The target was a monooxygenase from Chelatococcus reniformis.

Target sequence: MRKGQPMPVLLIVSYVPSEAQEAIAAADRRASAERINALDGFRWKFWVREAAAGTRGGVYLFDSLEAARAWGEPTRERLSAAGGREVTIRYLDFDEALSAVNHAPF

Starting antibody Fv, numbered sequentially along each chain: VH: QVQLVQSGAEVKKPGSSVKVSCKSSGGSFDAGVFSWVRQAPGQGLDWMGGIIVSTGKTAYAQKFQGRVTISADIFSNTAYMELNSLTSEDTAVYFCARATKSNGYYHMAVWGQGTTVTVSS VL: QSALTQPPAVSGTPGQRVTISCSGSDSNIERATINWYQQFPGTAPKLLIYSNNKRPSVVPDRFSGSKSGTSASLAISGLQSEDEAEYYCAASDRNSIVFVFGGGTQLTVL

Predicted structure:
Amino acid sequence: MRKGQPMPVLLIVSYVPSEAQEAIAAADRRASAERINALDGFRWKFWVREAAAGTRGGVYLFDSLEAARAWGEPTRERLSAAGGREVTIRYLDFDEALSAVNHAPF
Amino acid sequence: QVQLVQSGAEVKKPGSSVKVSCKSSGGSFDAGVFSWVRQAPGQGLDWMGGIIVSTGKTAYAQKFQGRVTISADIFSNTAYMELNSLTSEDTAVYFCARATKSNGYYHMAVWGQGTTVTVSS
Amino acid sequence: QSALTQPPAVSGTPGQRVTISCSGSDSNIERATINWYQQFPGTAPKLLIYSNNKRPSVVPDRFSGSKSGTSASLAISGLQSEDEAEYYCAASDRNSIVFVFGGGTQLTVL
Repeated sequence: MRKGQPMPVLLIVSYVPSEAQEAIAAADRRASAERINALDGFRWKFWVREAAAGTRGGVYLFDSLEAARAWGEPTRERLSAAGGREVTIRYLDFDEALSAVNHAPF
Repeated sequence: QVQLVQSGAEVKKPGSSVKVSCKSSGGSFDAGVFSWVRQAPGQGLDWMGGIIVSTGKTAYAQKFQGRVTISADIFSNTAYMELNSLTSEDTAVYFCARATKSNGYYHMAVWGQGTTVTVSS
Repeated sequence: QSALTQPPAVSGTPGQRVTISCSGSDSNIERATINWYQQFPGTAPKLLIYSNNKRPSVVPDRFSGSKSGTSASLAISGLQSEDEAEYYCAASDRNSIVFVFGGGTQLTVL
């Protein structure tokens, strides 16, 4: 555990996309992924979906809770405004020592 | 695929300024991070500074602080580097590069062809 | 000094494995990732290795990178005459757009 530094945080986003959100072109999704690289404190993102639940989302790693919230809270509103439903956002600490045993990327 | 095309060679007098352009095509310019790196004749690579286009945030090497200004124009998809108060020591090839981030760390993935600036009286 | 140190020159013969070292004077290289760039005379640098040991798909697998503590290394196996070039390491810290280059290493293929 690093002393004197914020702990990294996983941001987990899930939502049921609107028709407009499903119709977003691959090039536009790629452009969004490129913009996310520039977020303050951002490390990486998995773009995820669950076919059975009809959801899309992301699992992000950020340097700190502050960085994660600076993206996650506006994202909640943006997804809802674009017609997304059942929008959930979670901020998770994780056990660095145990995760390192399994070679998790952080 | 991202490509970077820089402005042409320049011959400058001591005391003047130069502004080098770096036009980006392919990819999303507004998501870009651009660096400027120079190389004097027979010398190594010298990082000058860079810009995060989306926020406008810049960083400069201490050696160039106060003389260099790096900017980006989203309208024209062009990054710029302006160097003031030129001396013969500023004679070099100036490169732009687009950086991308992997697990929170940047690397300079794509490079422009370079712009030769010659400072002579 | 916190600069990255590379040998100014290395040489090898075709088919050999050569290594180029890159070391920092303190903990700055420990926390950073190391990238490697190849440059032929009169051309722009080209990315060879990023994130210490990752290779862009266009780069042949005979190029590899490693990092341990304050030291990093570029290895070229199966050396070829076309590998004759200048090689630079560069360091970057997490979420920083600042880069620090090593002094460069001229590789000569005999």

No experiments stand behind the structures or binding outcomes described here; all are computed predictions.

## Design 1: heavy-chain Y106W

Heavy-chain Y106, in CDR-H3, only grazed target N37 and A38. With Y106W applied, predicted binding was enhanced. The tryptophan packed against both residues, probably because its larger ring covered more of this end of the target helix. This design became the parent sequence, the one on which further substitutions were made.

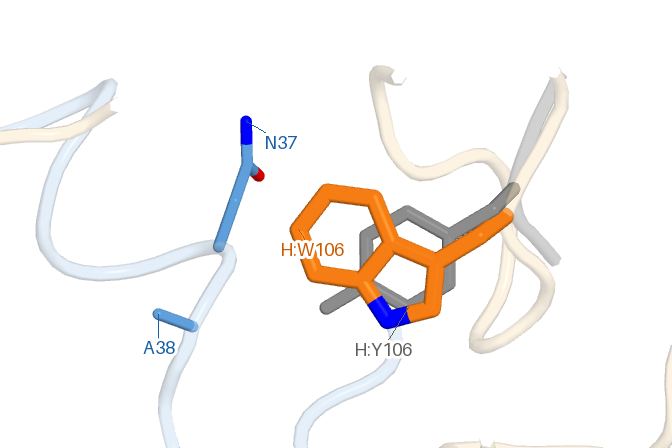
Heavy-chain Y106W beside target N37 and A38, with the old side chain in gray, the new one in orange and target residues in blue. Only one of the repeated predictions is pictured each time, with dashes for its possible hydrogen bonds; the text follows the consensus of the predictions, so the two can differ.

## Design 2: heavy-chain K101R

Heavy-chain K101, in CDR-H3, lay against target N37 and hydrogen-bonded to the backbone of N37, L39 and F42. With K101R, the modelled association seemed to deteriorate. Arginine kept the other contacts but lost the bond to F42. Lysine's compact ammonium tip may have fitted this cluster of backbone carbonyls better than a broad, flat guanidinium group. K101 stayed.

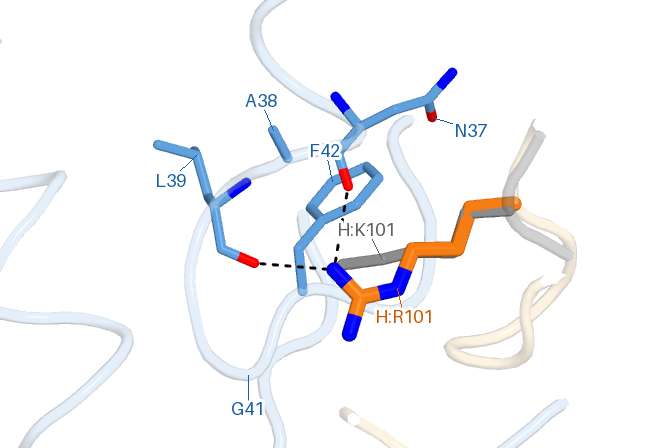
Heavy-chain K101R with target N37, L39 and F42.

## Design 3: light-chain R31Q

Light-chain R31, in CDR-L1, brushed target Q5. The R31Q variant was predicted to bind about as well as the parent sequence. Glutamine made no lasting contact, suggesting that the touch on Q5 had mattered little. The substitution was not adopted.

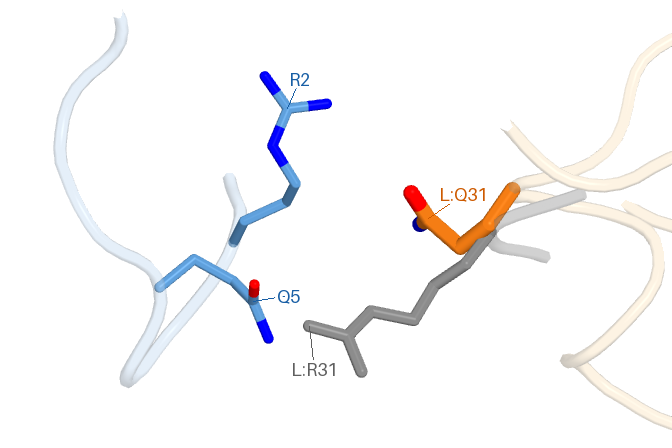
Light-chain R31Q near target R2 and Q5.

## Design 4: light-chain R31Q/R94N

R31Q was next paired with R94N in CDR-L3. Light-chain R94 formed a salt bridge with target D63 and leaned on target R43, bringing like charges together. With both substitutions applied, predicted binding was maintained. N94 hydrogen-bonded to D63, and relief from repulsion may have offset the lost packing and salt bridge. The parent sequence was unchanged.

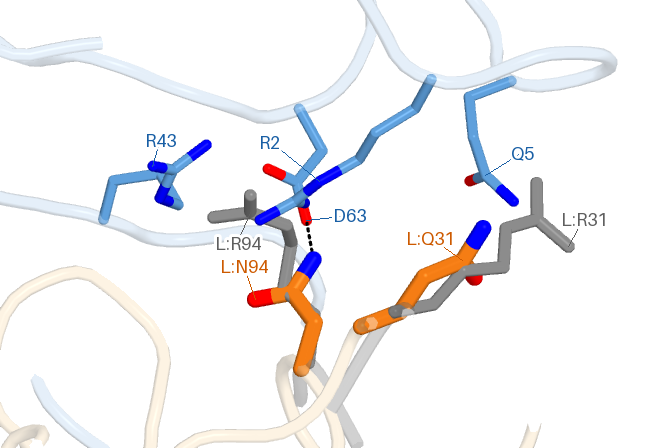
Light-chain R31Q/R94N with target R2, Q5, R43 and D63.

## Design 5: light-chain E30A

Light-chain E30, in CDR-L1, had no stable contact with the target. With E30A, the computed association seemed to hold. Alanine made none either, as fits a position outside the interface, and it was not carried forward.

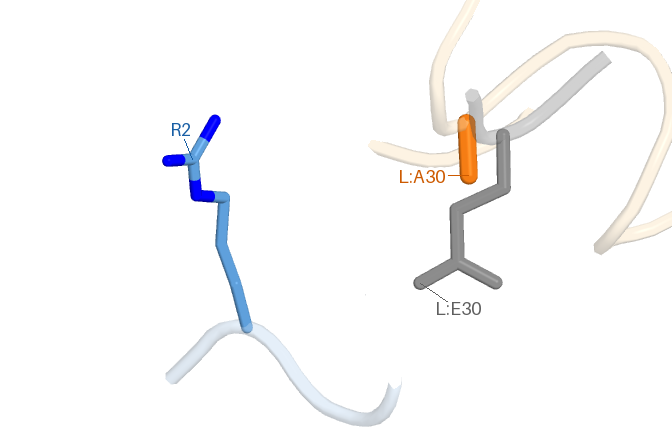
Light-chain E30A with target R2.

## Design 6: heavy-chain D30V and light-chain R94Y

Heavy-chain D30, in CDR-H1, formed a salt bridge with target R35, while light-chain R94 formed one with target D63. The variant was predicted to bind far worse and was dropped. It could not be placed reliably on the target, so its contacts were unknown. Removing both salt bridges was a plausible cause, though neither substitution could be blamed alone.

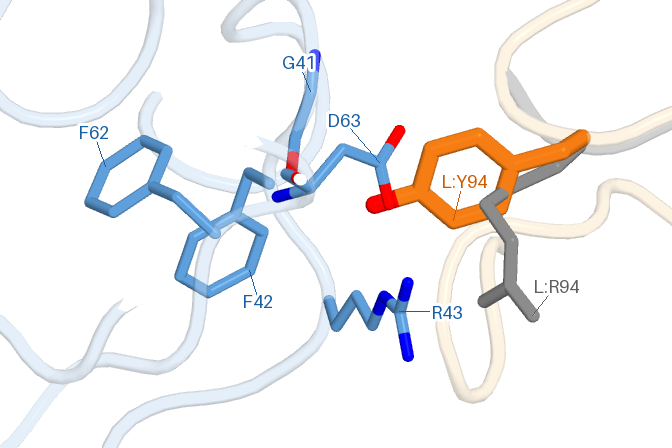
Light-chain R94Y, overlaid on the parent sequence's pose, near target R43 and D63.

## Design 7: heavy-chain A31D

Heavy-chain A31, in CDR-H1, nestled against E34 and R35 on the target helix. With A31D applied, predicted binding fell sharply, and no dependable pose emerged. Aspartate probably crowded a spot suited to a methyl group and put negative charge beside E34. Alanine was retained.

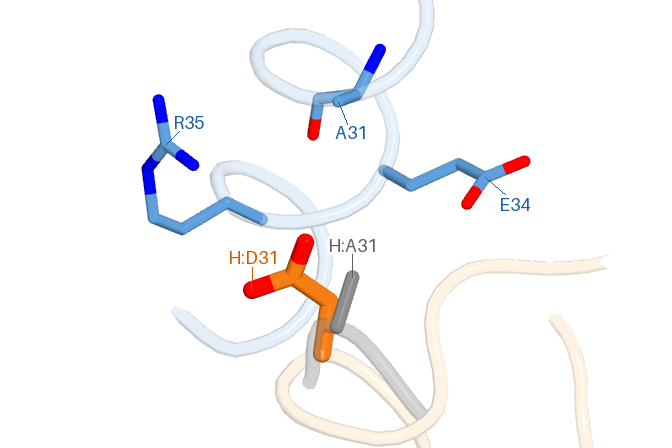
Heavy-chain A31D with the target's A31, E34 and R35.

## Design 8: light-chain R94K

Light-chain R94, which touched target R43 and D63, was changed on its own. With R94K, the modelled association seemed to weaken. Lysine preserved the salt bridge to D63 but no longer packed against R43. Unlike asparagine, it apparently gave up that packing while still paying for a positive charge near R43. It was not kept.

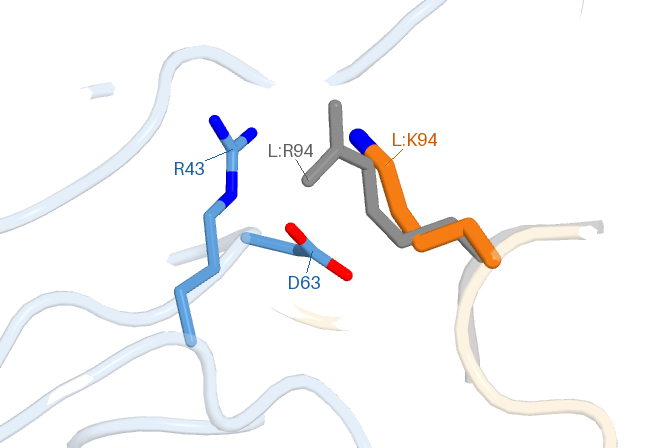
Light-chain R94K with target R43 and D63.

## Design 9: heavy-chain T100S/N103F and light-chain R94S

In CDR-H3, heavy-chain T100 skimmed target N37, and heavy-chain N103 lightly touched target R43, W44 and F106. Light-chain R94 paired with target D63. The variant bound far worse in the prediction, had no clear binding mode and was discarded. Phenylalanine's bulk or the lost salt bridge may have hurt, but the effects could not be separated.

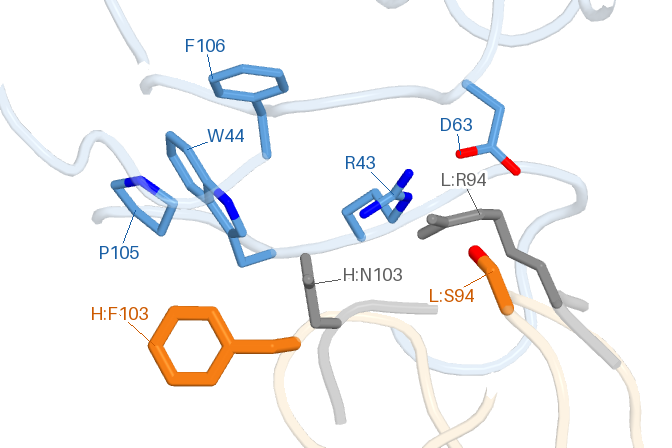
Heavy-chain N103F and light-chain R94S with target R43, W44, D63 and F106.

## Design 10: heavy-chain G56D/W106Y

Heavy-chain G56, in CDR-H2, made no persistent contact, whereas heavy-chain W106 covered target N37 and A38. With G56D/W106Y applied, computed binding was greatly reduced and the pose became uncertain. Restoring tyrosine undid the gain of design 1. The size of the drop hinted that G56D also cost something, perhaps by restricting the loop's backbone. Neither was kept.

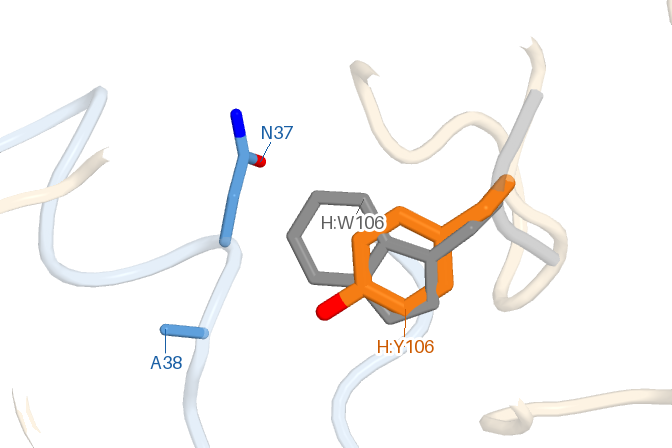
Heavy-chain W106Y beside target N37 and A38.

## Design 11: heavy-chain K101F/W106L

Heavy-chain K101 bonded to the target backbone, and heavy-chain W106 rested on target N37 and A38. With K101F/W106L, the predicted association deteriorated severely, leaving no trustworthy pose. Phenylalanine's side chain cannot donate hydrogen bonds and leucine offers less surface than tryptophan, so both may have contributed. The parent sequence stood.

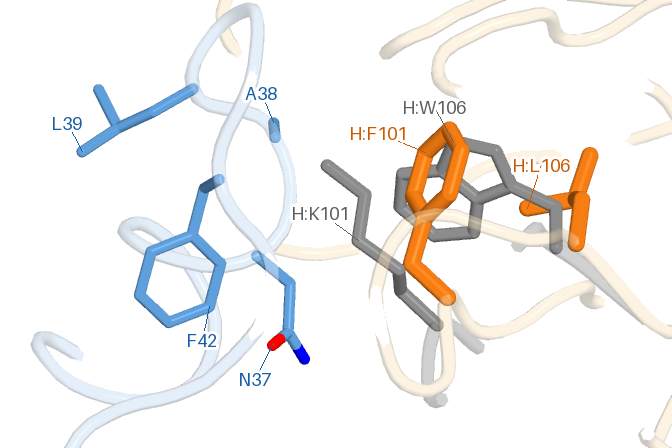
Heavy-chain K101F/W106L, overlaid on the parent sequence's pose, with target N37, A38, L39 and F42.

## Design 12: heavy-chain S54W and light-chain R94N/N95Q

Heavy-chain S54, in CDR-H2, just reached target A38. In CDR-L3, light-chain R94 met target R43 and D63, while light-chain N95 sat against target G41 and hydrogen-bonded to D63. The variant was predicted to bind better and became the parent sequence.

W54 packed against target R35, and N94 hydrogen-bonded to D63. Q95 kept the old asparagine's contacts and added hydrogen bonds to the backbone of target G41 and F42. Glutamine's extra reach and an aromatic ring against arginine could both have helped, though this design isolated neither.

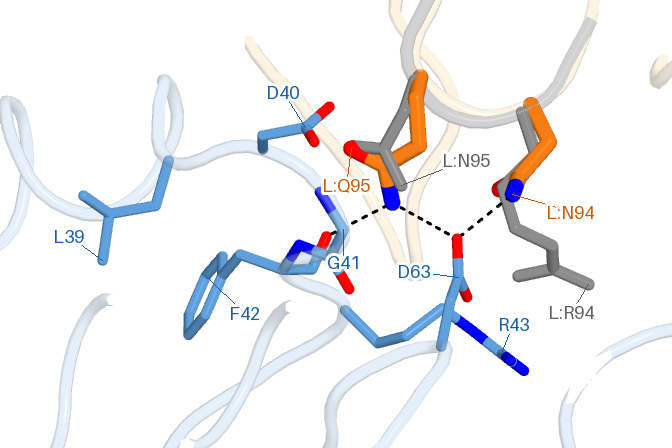
Light-chain R94N/N95Q with target G41, F42, R43 and D63.

## Design 13: heavy-chain D30E/N103D and light-chain N94Y

Heavy-chain D30 paired with target R35, heavy-chain N103 now hydrogen-bonded to target R43, and light-chain N94 bonded to target D63. With all three substitutions applied, predicted binding was much reduced, and they were rejected.

E30 scarcely touched R35, and Y94 lay against R43 and D63 without the hydrogen bond. D103 kept a backbone bond to R43 and gained a salt bridge with it. The lost polar contacts may have outweighed that gain. Keeping the charge at position 30 had not been enough to keep its salt bridge.

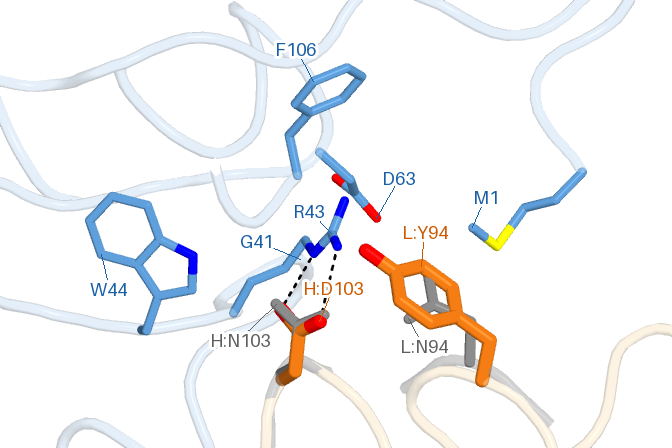
Heavy-chain N103D and light-chain N94Y with target R43, W44 and D63.

## Design 14: heavy-chain S28R/R98P and light-chain R31G

Heavy-chain S28, in CDR-H1, rested on target A31, and heavy-chain R98, in CDR-H3, formed a salt bridge with target E34. Light-chain R31 had no stable contact. With these substitutions, the modelled association seemed to worsen, so none was adopted.

R28 still touched target A31 and gained a hydrogen bond to the A27 backbone and a salt bridge with D28, but it sat near the target's positive R35. P98 lost the bridge to E34. Contacts shifted elsewhere too: heavy-chain K57 paired with target D40, while heavy-chain A31 came off target R35 and light-chain Q95 came off target G41. The new contacts apparently did not repay the losses.

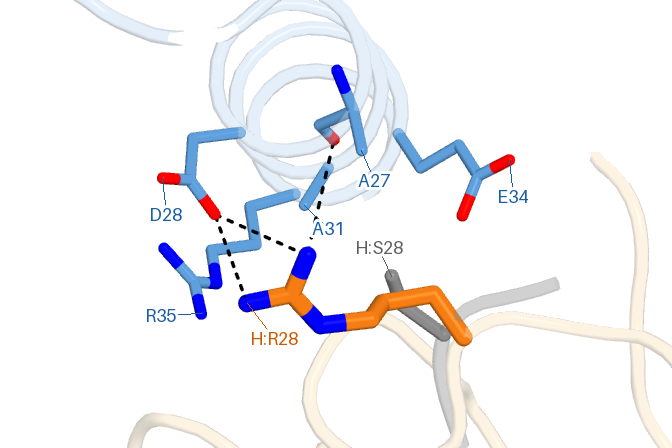
Heavy-chain S28R with target A27, D28, A31 and R35.

## Design 15: heavy-chain A109D and light-chain R31Q

Neither heavy-chain A109, in CDR-H3, nor light-chain R31 consistently touched the target. The variant bound better in the prediction and became the parent sequence. D109 made no lasting contact and Q31 only brushed target M1 and R2, so the contacts did not explain the gain. R31Q had been neutral earlier, but in a different parent sequence, which left the credit unresolved.

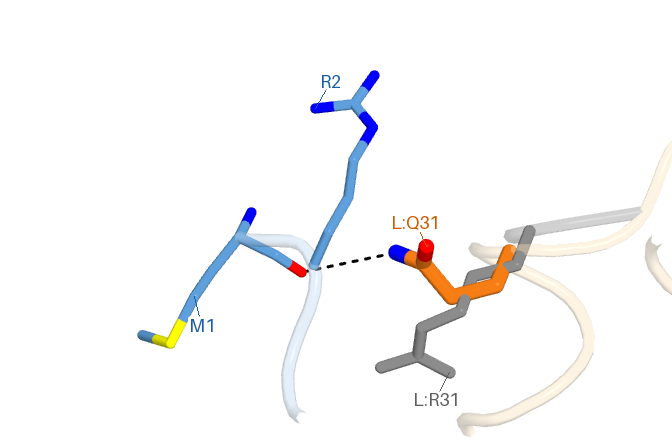
Light-chain R31Q near target M1 and R2.

## Design 16: light-chain N94R/Q95N

Light-chain N94 and Q95 both hydrogen-bonded to target D63, and Q95 also bonded to the backbone of target G41 and F42. With N94R/Q95N restoring the starting residues, predicted binding dropped steeply, and the parent sequence was retained.

R94 regained its salt bridge to D63 but again pressed against the like-charged target R43. N95 still touched G41 and D63 but lacked the backbone bonds. Since R94N had looked neutral in design 4, losing glutamine's reach was the likelier cause, although only the pair was tested.

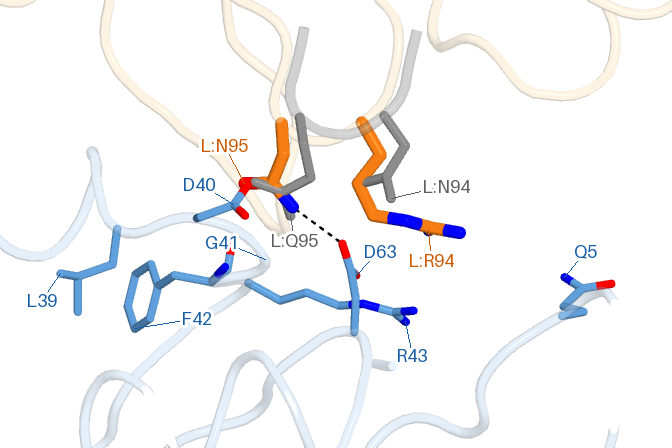
Light-chain N94R/Q95N with target G41, F42, R43 and D63.

## Design 17: heavy-chain N103F and light-chain Q95G

Heavy-chain N103 made glancing contact with target R43, W44 and F106, while light-chain Q95 held target G41, F42 and D63. With both replaced, the computed association deteriorated markedly, and no reliable pose was found. Glycine removed a hydrogen-bonding side chain, and phenylalanine may have been too bulky, though N103F was never tested alone. Both were dropped.

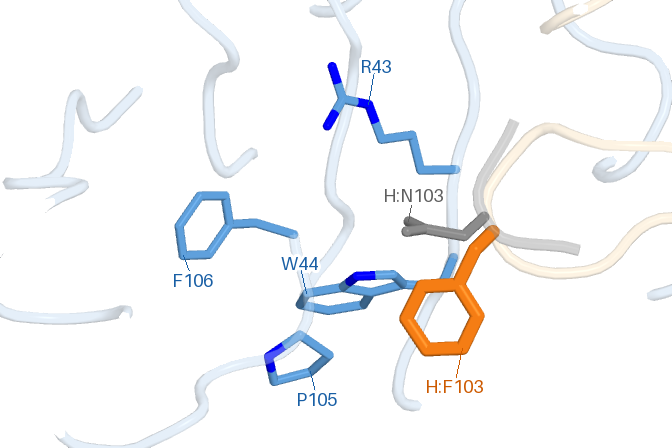
Heavy-chain N103F with target R43, W44, P105 and F106.

## Design 18: heavy-chain W106R

Heavy-chain W106 still lay across target N37 and A38. The W106R variant was predicted to bind far worse, had no settled pose and was not kept. A flexible, charged side chain was probably a poor replacement for a broad ring on this uncharged patch.

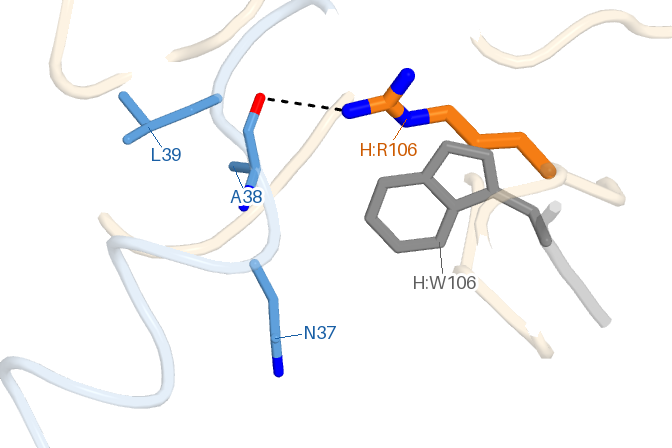
Heavy-chain W106R with target N37, A38 and L39.

## What the predictions favored

Design 15 was the best overall, with far better predicted binding than the start. It carried heavy-chain S54W/Y106W/A109D and light-chain R31Q/R94N/N95Q.

Final sequence: VH: QVQLVQSGAEVKKPGSSVKVSCKSSGGSFDAGVFSWVRQAPGQGLDWMGGIIVWTGKTAYAQKFQGRVTISADIFSNTAYMELNSLTSEDTAVYFCARATKSNGYWHMDVWGQGTTVTVSS VL: QSALTQPPAVSGTPGQRVTISCSGSDSNIEQATINWYQQFPGTAPKLLIYSNNKRPSVVPDRFSGSKSGTSASLAISGLQSEDEAEYYCAASDNQSIVFVFGGGTQLTVL

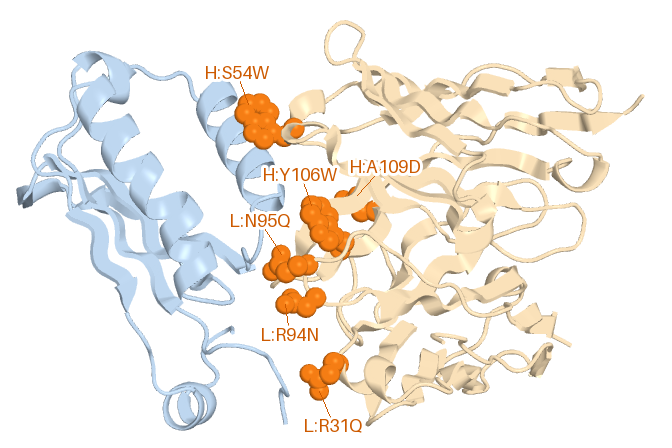
The final complex, with the target in pale blue, the binder in pale orange and side chains that differ from the start as orange spheres.

The clearest predicted preferences came from single heavy-chain substitutions: tryptophan at 106 to cover target N37 and A38, lysine at 101 to bond to the backbone of target N37, L39 and F42, and a small alanine at 31 against target E34 and R35. Heavy-chain S28, D30 and W54 completed the contact with the helix, the last two offering target R35 a short acid and an aromatic ring, though none was tested alone.

On the light chain, the predictions favored neutral amides at 94 and 95: asparagine to bond to target D63, and the longer glutamine to reach the backbone of target G41 and F42 as well.

They disfavored aspartate at heavy-chain 31, arginine at heavy-chain 101 or 106, and lysine at light-chain 94 beside target R43. Combinations that replaced heavy-chain D30, or put an aromatic residue at heavy-chain 103 or light-chain 94, were also predicted to bind much worse.